A leucine on the side of a helix, next to a phenylalanine and ringed by glutamates and arginines, marks this site on a DUF3293 domain-containing protein from Pseudomonadota. The binder is a 114-residue nanobody. All structures and binding changes described here are computed by a model, not measured.

Target sequence: MTQTEIPPDKISAYLATDYRAGGGPDALVMRIGQHSPELLSLYQNTGSNCALFITAFNPLGQKRDDAANEAAHARLEEGLRAVTYHLIEGEGADAAGKWPAERSYLALGIDADVARELGRLFEQDAVVWIGKDAVPQLLLLR

Starting nanobody: QVQLQESGGGLVQAGGSLRLSCAASGSLSSTYAMGWYRQAPGKQREFVAISLDRSTLYAGSVKGRFTISRDNAKNTVYLQMNSLEPEDTAVYYCNVYQGGQDYWGQGTQVTVSA

Numbering is sequential along each chain and follows no antibody scheme. That leucine, target L121, initially meets binder T31 and A33 from CDR1 and Y97 from CDR3. CDR2 lies along target E117 and V114, while framework F47 rests on target A82 and V83. Each variant carries substitutions in the binder and is compared with the reference, the best design so far.

The first variant is R54K+Y97L. In the reference, R54 makes a backbone hydrogen bond to target E117, and Y97 lies against target R75, L121 and F122. Upon these substitutions, the complex is predicted to form far less readily. No reliable pose emerges. Since lysine keeps the charge at 54, the lost aromatic ring is the likelier cause.

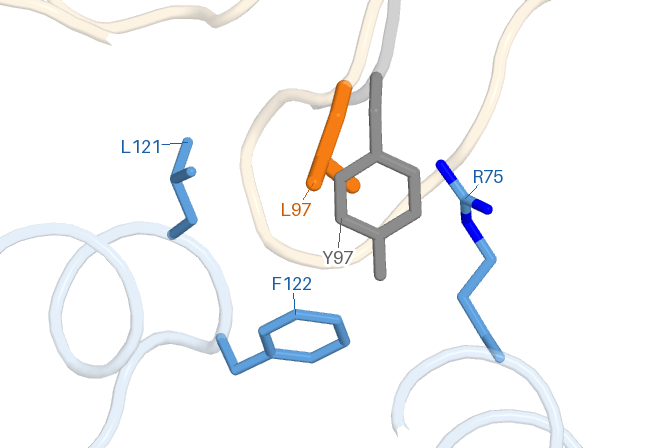
Y97L is shown beside target R75, L121 and F122, with the old side chain gray, the new one orange and target residues blue. Throughout, dashed lines are the polar contacts of just the one model drawn; the text follows the consensus of the predictions, so the two can differ.

A33K+Y58R replaces an alanine that sits on target L121 and a CDR2 tyrosine that grazes target A82. Following the change, modelled binding is greatly reduced. The nanobody shifts, and K33 hydrogen-bonds to the backbone of target V83 and G109, while R58 finds no lasting partner. Binder L57 gains target L118, but T31 leaves target L121 and S55 loses its bonds to target E117. A long, charged side chain probably fits poorly against the leucine.

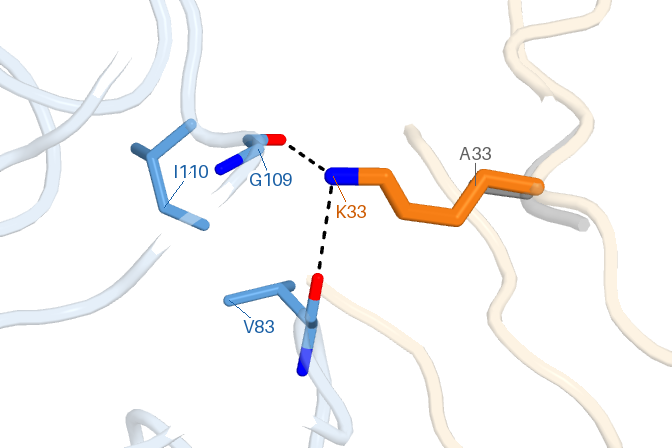
A33K is shown near target V83, G109 and I110, with the old binder overlaid on the new pose.

In L57F+Y58L+Y97L, the outgoing L57 of CDR2 covers target V83 and V114, Y58 skims target A82, and Y97 meets target R75, L121 and F122. With the reference as the baseline, the combination sharply lowers predicted affinity. F57 and L97 keep the same partners and L58 has no stable one, so the contacts do little to explain the drop.

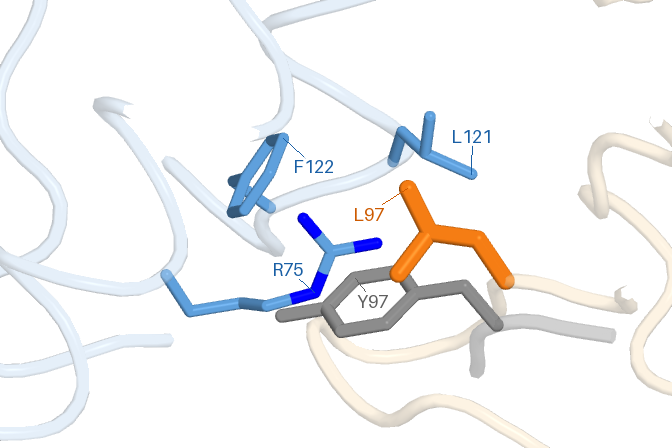
Y97L faces target R75, L121 and F122.

S55H+Y97E exchanges a CDR2 serine hydrogen-bonded to target E117, along with the tyrosine on target R75, L121 and F122. Benchmarked against the reference, this variant ranks far lower for computed binding. It has no dependable pose. Glutamate would put a charge against two nonpolar side chains, and histidine may crowd the serine's place.

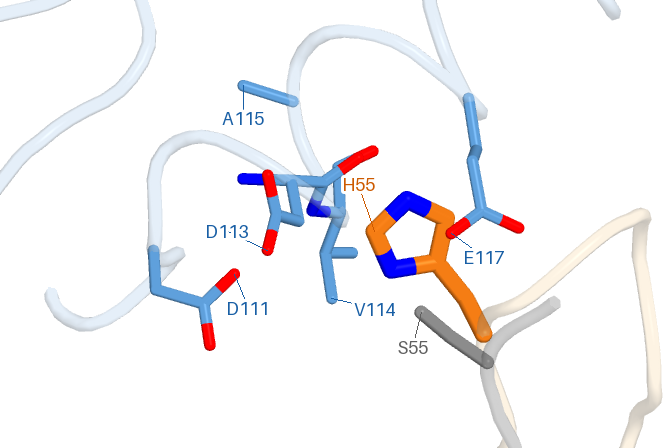
S55H is overlaid on the earlier pose near target D111, V114 and E117.

A33G+S55A removes the methyl group touching target L121 and the hydroxyl bonded to target E117. Upon this pair of substitutions, the complex is expected to form much less readily. The model cannot place the nanobody with confidence. Glycine may leave a gap over the leucine or loosen CDR1, although the missing hydroxyl could contribute.

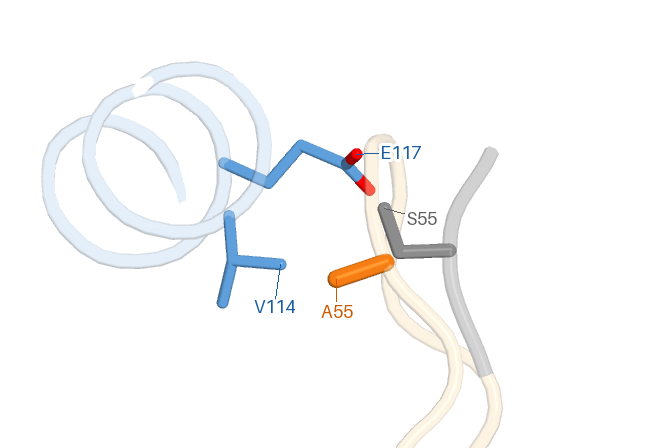
S55A is overlaid on the earlier pose beside target V114 and E117.

A33S+D53E+S55A alters the same two residues plus D53 in CDR2, which makes a backbone hydrogen bond to target E117. Following these substitutions, predicted binding is essentially unaltered, and the reference stays. S33 still touches target L121, and E53 and A55 keep the backbone bonds. E53 gains a salt bridge to target R120 but lies near the like charge of target E117, effects that may cancel. With S55A tolerated here, glycine at 33 becomes the stronger suspect in the previous variant.

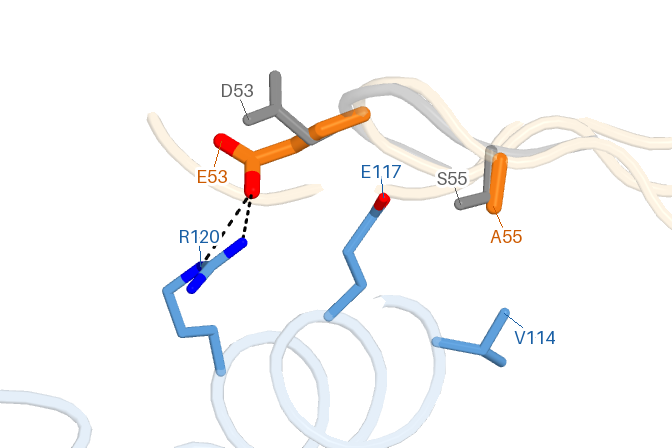
D53E and S55A appear with target V114, E117 and R120.

Y97F+G100L changes CDR3, where Y97 contacts target R75, L121 and F122 and G100 only brushes target E123. Taking the reference as the baseline, the pair raises predicted affinity, and both substitutions are carried forward. F97 keeps the tyrosine's partners, while L100 reaches target P59 and F122. The added nonpolar contact plausibly explains the gain, even though binder D53 now sits near the negative charge of target E117.

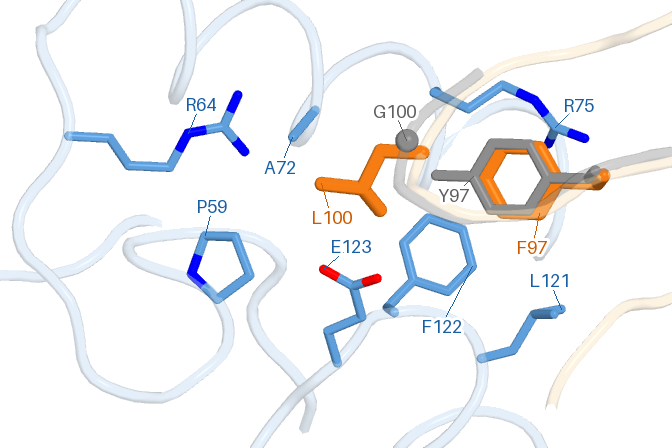
Y97F and G100L are shown among target P59, R75, L121, F122 and E123.

L52T+D102K replaces a CDR2 leucine lying against target E117 and a CDR3 aspartate salt-bridged to target R75. Against the new reference, the variant ranks far lower for modelled binding. No convincing pose is found. Lysine would turn attraction to the arginine into repulsion, and threonine offers less nonpolar surface, so either could be responsible.

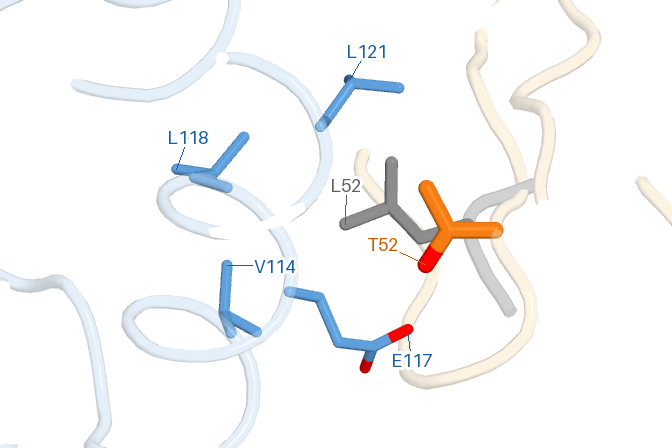
L52T is overlaid on the earlier pose near target V114, E117, L118 and L121.

T31D+D53G+L57W spans two loops. T31 touches target R120 and L121, D53 makes its backbone bond to target E117 despite their like charges, and L57 covers target V83 and V114. Upon these substitutions, the complex is predicted to form more readily, and the variant becomes the reference. D31 lies against target R120, W57 spans both valines, and G53 scarcely meets target E117. Binder R54 and S55 lose their hydrogen bonds to that glutamate, while L52 gains target L118 and L121. Better charge matching and broader hydrophobic contact seem to outweigh the lost bonds, though no single substitution can be credited.

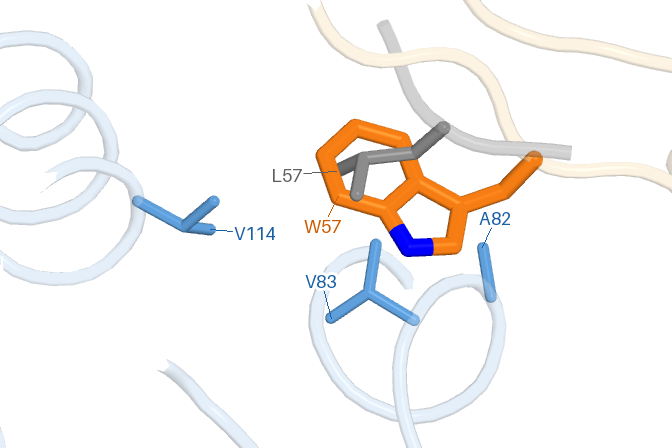
L57W is drawn with target A82, V83 and V114.

D31Y+W57F+D102N changes the aspartate beside target R120, the tryptophan on target V83 and V114, and the aspartate paired with target R75. Following the change, computed binding is strongly reduced. Y31 hydrogen-bonds to target E117 and touches target R120 and L121, F57 keeps both valines, and binder L100 gains a backbone bond to target R75. N102, however, has no consistent contact. Losing the acids near the two arginines may cost more than the new contacts return, and the smaller ring at 57 may add to the loss.

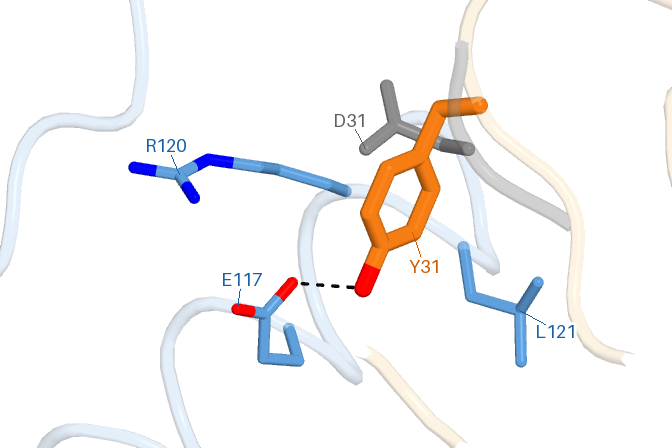
D31Y is shown against target E117, R120 and L121.

In L52H+L100Y, the first leucine rests on target E117, L118 and L121, and the second on target P59, F122 and E123. Relative to the reference, the pair greatly lowers expected affinity. Y100 adds target A56 and A72 and a hydrogen bond to the backbone of target F122. Yet H52 loses target L118, and binder D31 leaves target R120. Polar histidine may suit the helix face poorly, or the bulkier tyrosine may disturb the fit.

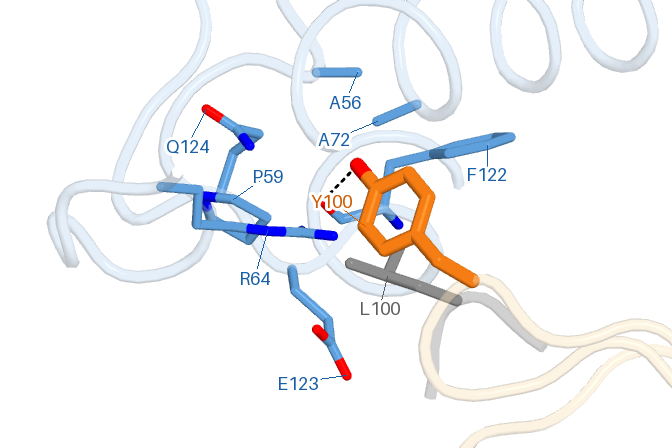
L100Y appears among target A56, P59, A72, F122 and E123.

A33M+G99R enlarges the alanine on target L121 and a CDR3 glycine at the fringe of target E123. Benchmarked against the reference, this variant ranks higher for predicted binding and takes its place. M33 stays on the leucine, and R99 still makes only glancing contact with the glutamate. Flexible, uncharged methionine may fill space where lysine's charge is unwelcome, and arginine may add longer-range attraction, but the contacts do not settle which matters.

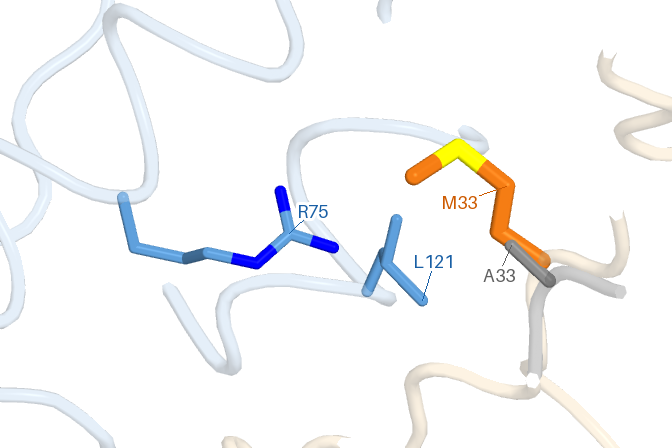
A33M is drawn beside target R75 and L121.

R54H+F97Y replaces an arginine that now just skims target E117 and restores the hydroxyl to the ring on target R75, L121 and F122. Upon these substitutions, the modelled complex forms about as readily, and the reference is retained. Both new residues keep their predecessors' contacts. This suggests that either ring serves at 97, and that the earlier CDR3 gain owes more to L100.

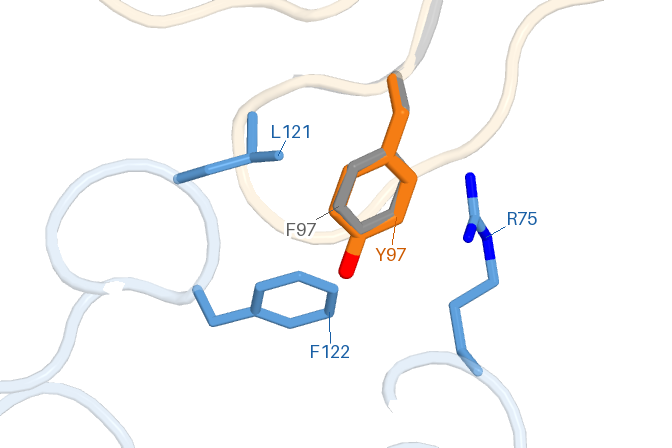
F97Y is shown with target R75, L121 and F122.

L52F+S55D alters the leucine on target E117, L118 and L121 and a serine now in slight contact with target V114. Following the change, predicted binding is much reduced. F52 keeps the same partners, while D55 comes close to target D111. Repulsion between the aspartates is a plausible cause, and the rigid ring may also fit less well than leucine.

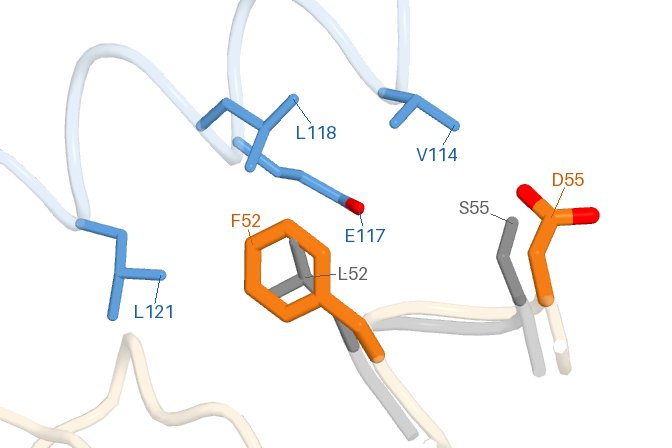
L52F and S55D lie along target V114, E117, L118 and L121.

I50V+D102E shortens a CDR2 residue that grazes target A82 and V83 and lengthens the acid salt-bridged to target R75. With the reference as the baseline, the pair steeply lowers computed affinity. V50 remains marginal, and binder W57 gains a hydrogen bond to the backbone of target V83. E102 loses the salt bridge and approaches target E78, which suggests that length matters here as well as charge.

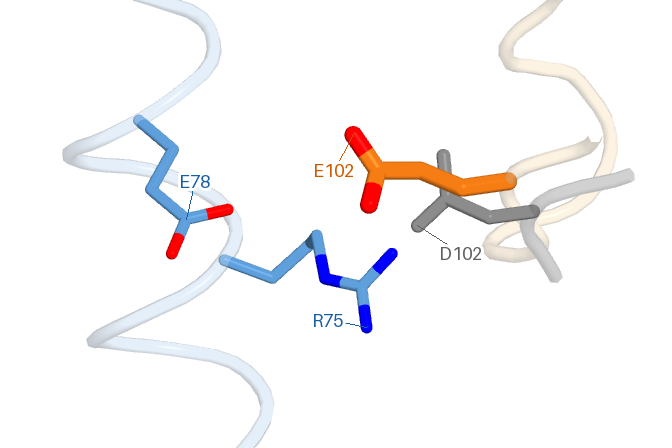
D102E appears with target R75 and E78.

D31T+M33G+W57L replaces the aspartate now salt-bridged to target R120, the methionine on target L121 and the tryptophan on target V83 and V114. Set against the reference, the variant ranks far lower for predicted binding. T31 touches the arginine without a salt bridge, G33 hardly reaches the leucine, and L57 keeps both valines. Binder F47 gains target V83, while L100 loses target E123. The lost charge pair and smaller side chains probably share the blame.

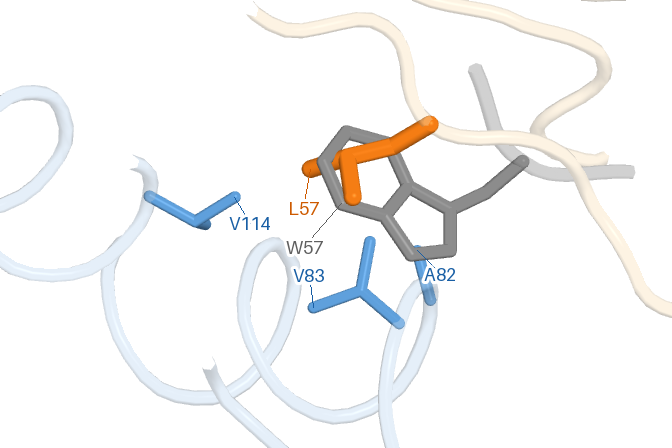
W57L is shown beside target A82, V83 and V114.

The best design overall is the reference established by A33M+G99R. It carries T31D+A33M+D53G+L57W+Y97F+G99R+G100L, has a confidently modelled interface and is predicted to bind far better than the starting nanobody.

Final sequence: QVQLQESGGGLVQAGGSLRLSCAASGSLSSDYMMGWYRQAPGKQREFVAISLGRSTWYAGSVKGRFTISRDNAKNTVYLQMNSLEPEDTAVYYCNVFQRLQDYWGQGTQVTVSA

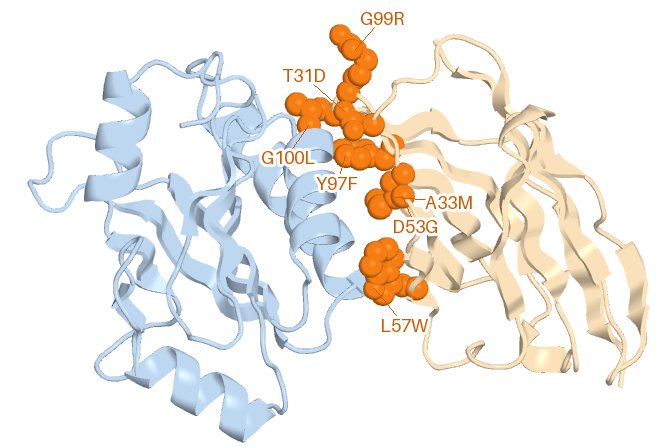
The whole final complex shows the target in pale blue and the binder in pale orange, with side chains that differ from the start as orange spheres.

Because every variant combines substitutions, the preferences at single positions are inferences. The predictions favor broad hydrophobic cover around target L121 and F122. On the binder, that means methionine at 33, leucine at 52, phenylalanine or tyrosine at 97, and leucine at 100 reaching toward target P59. Binder W57 extends the cover to target V83 and V114, and framework F47 to target A82. Aspartates at binder 31 and 102 pair with target R120 and R75 respectively, whereas hydrogen bonds to target E117 appear dispensable.

The predictions argue against glycine or lysine at binder 33, leucine or glutamate at 97, and replacing L52 or W57. They also disfavor an acid at 55 near target D111, and every tested departure from binder D102, even to glutamate.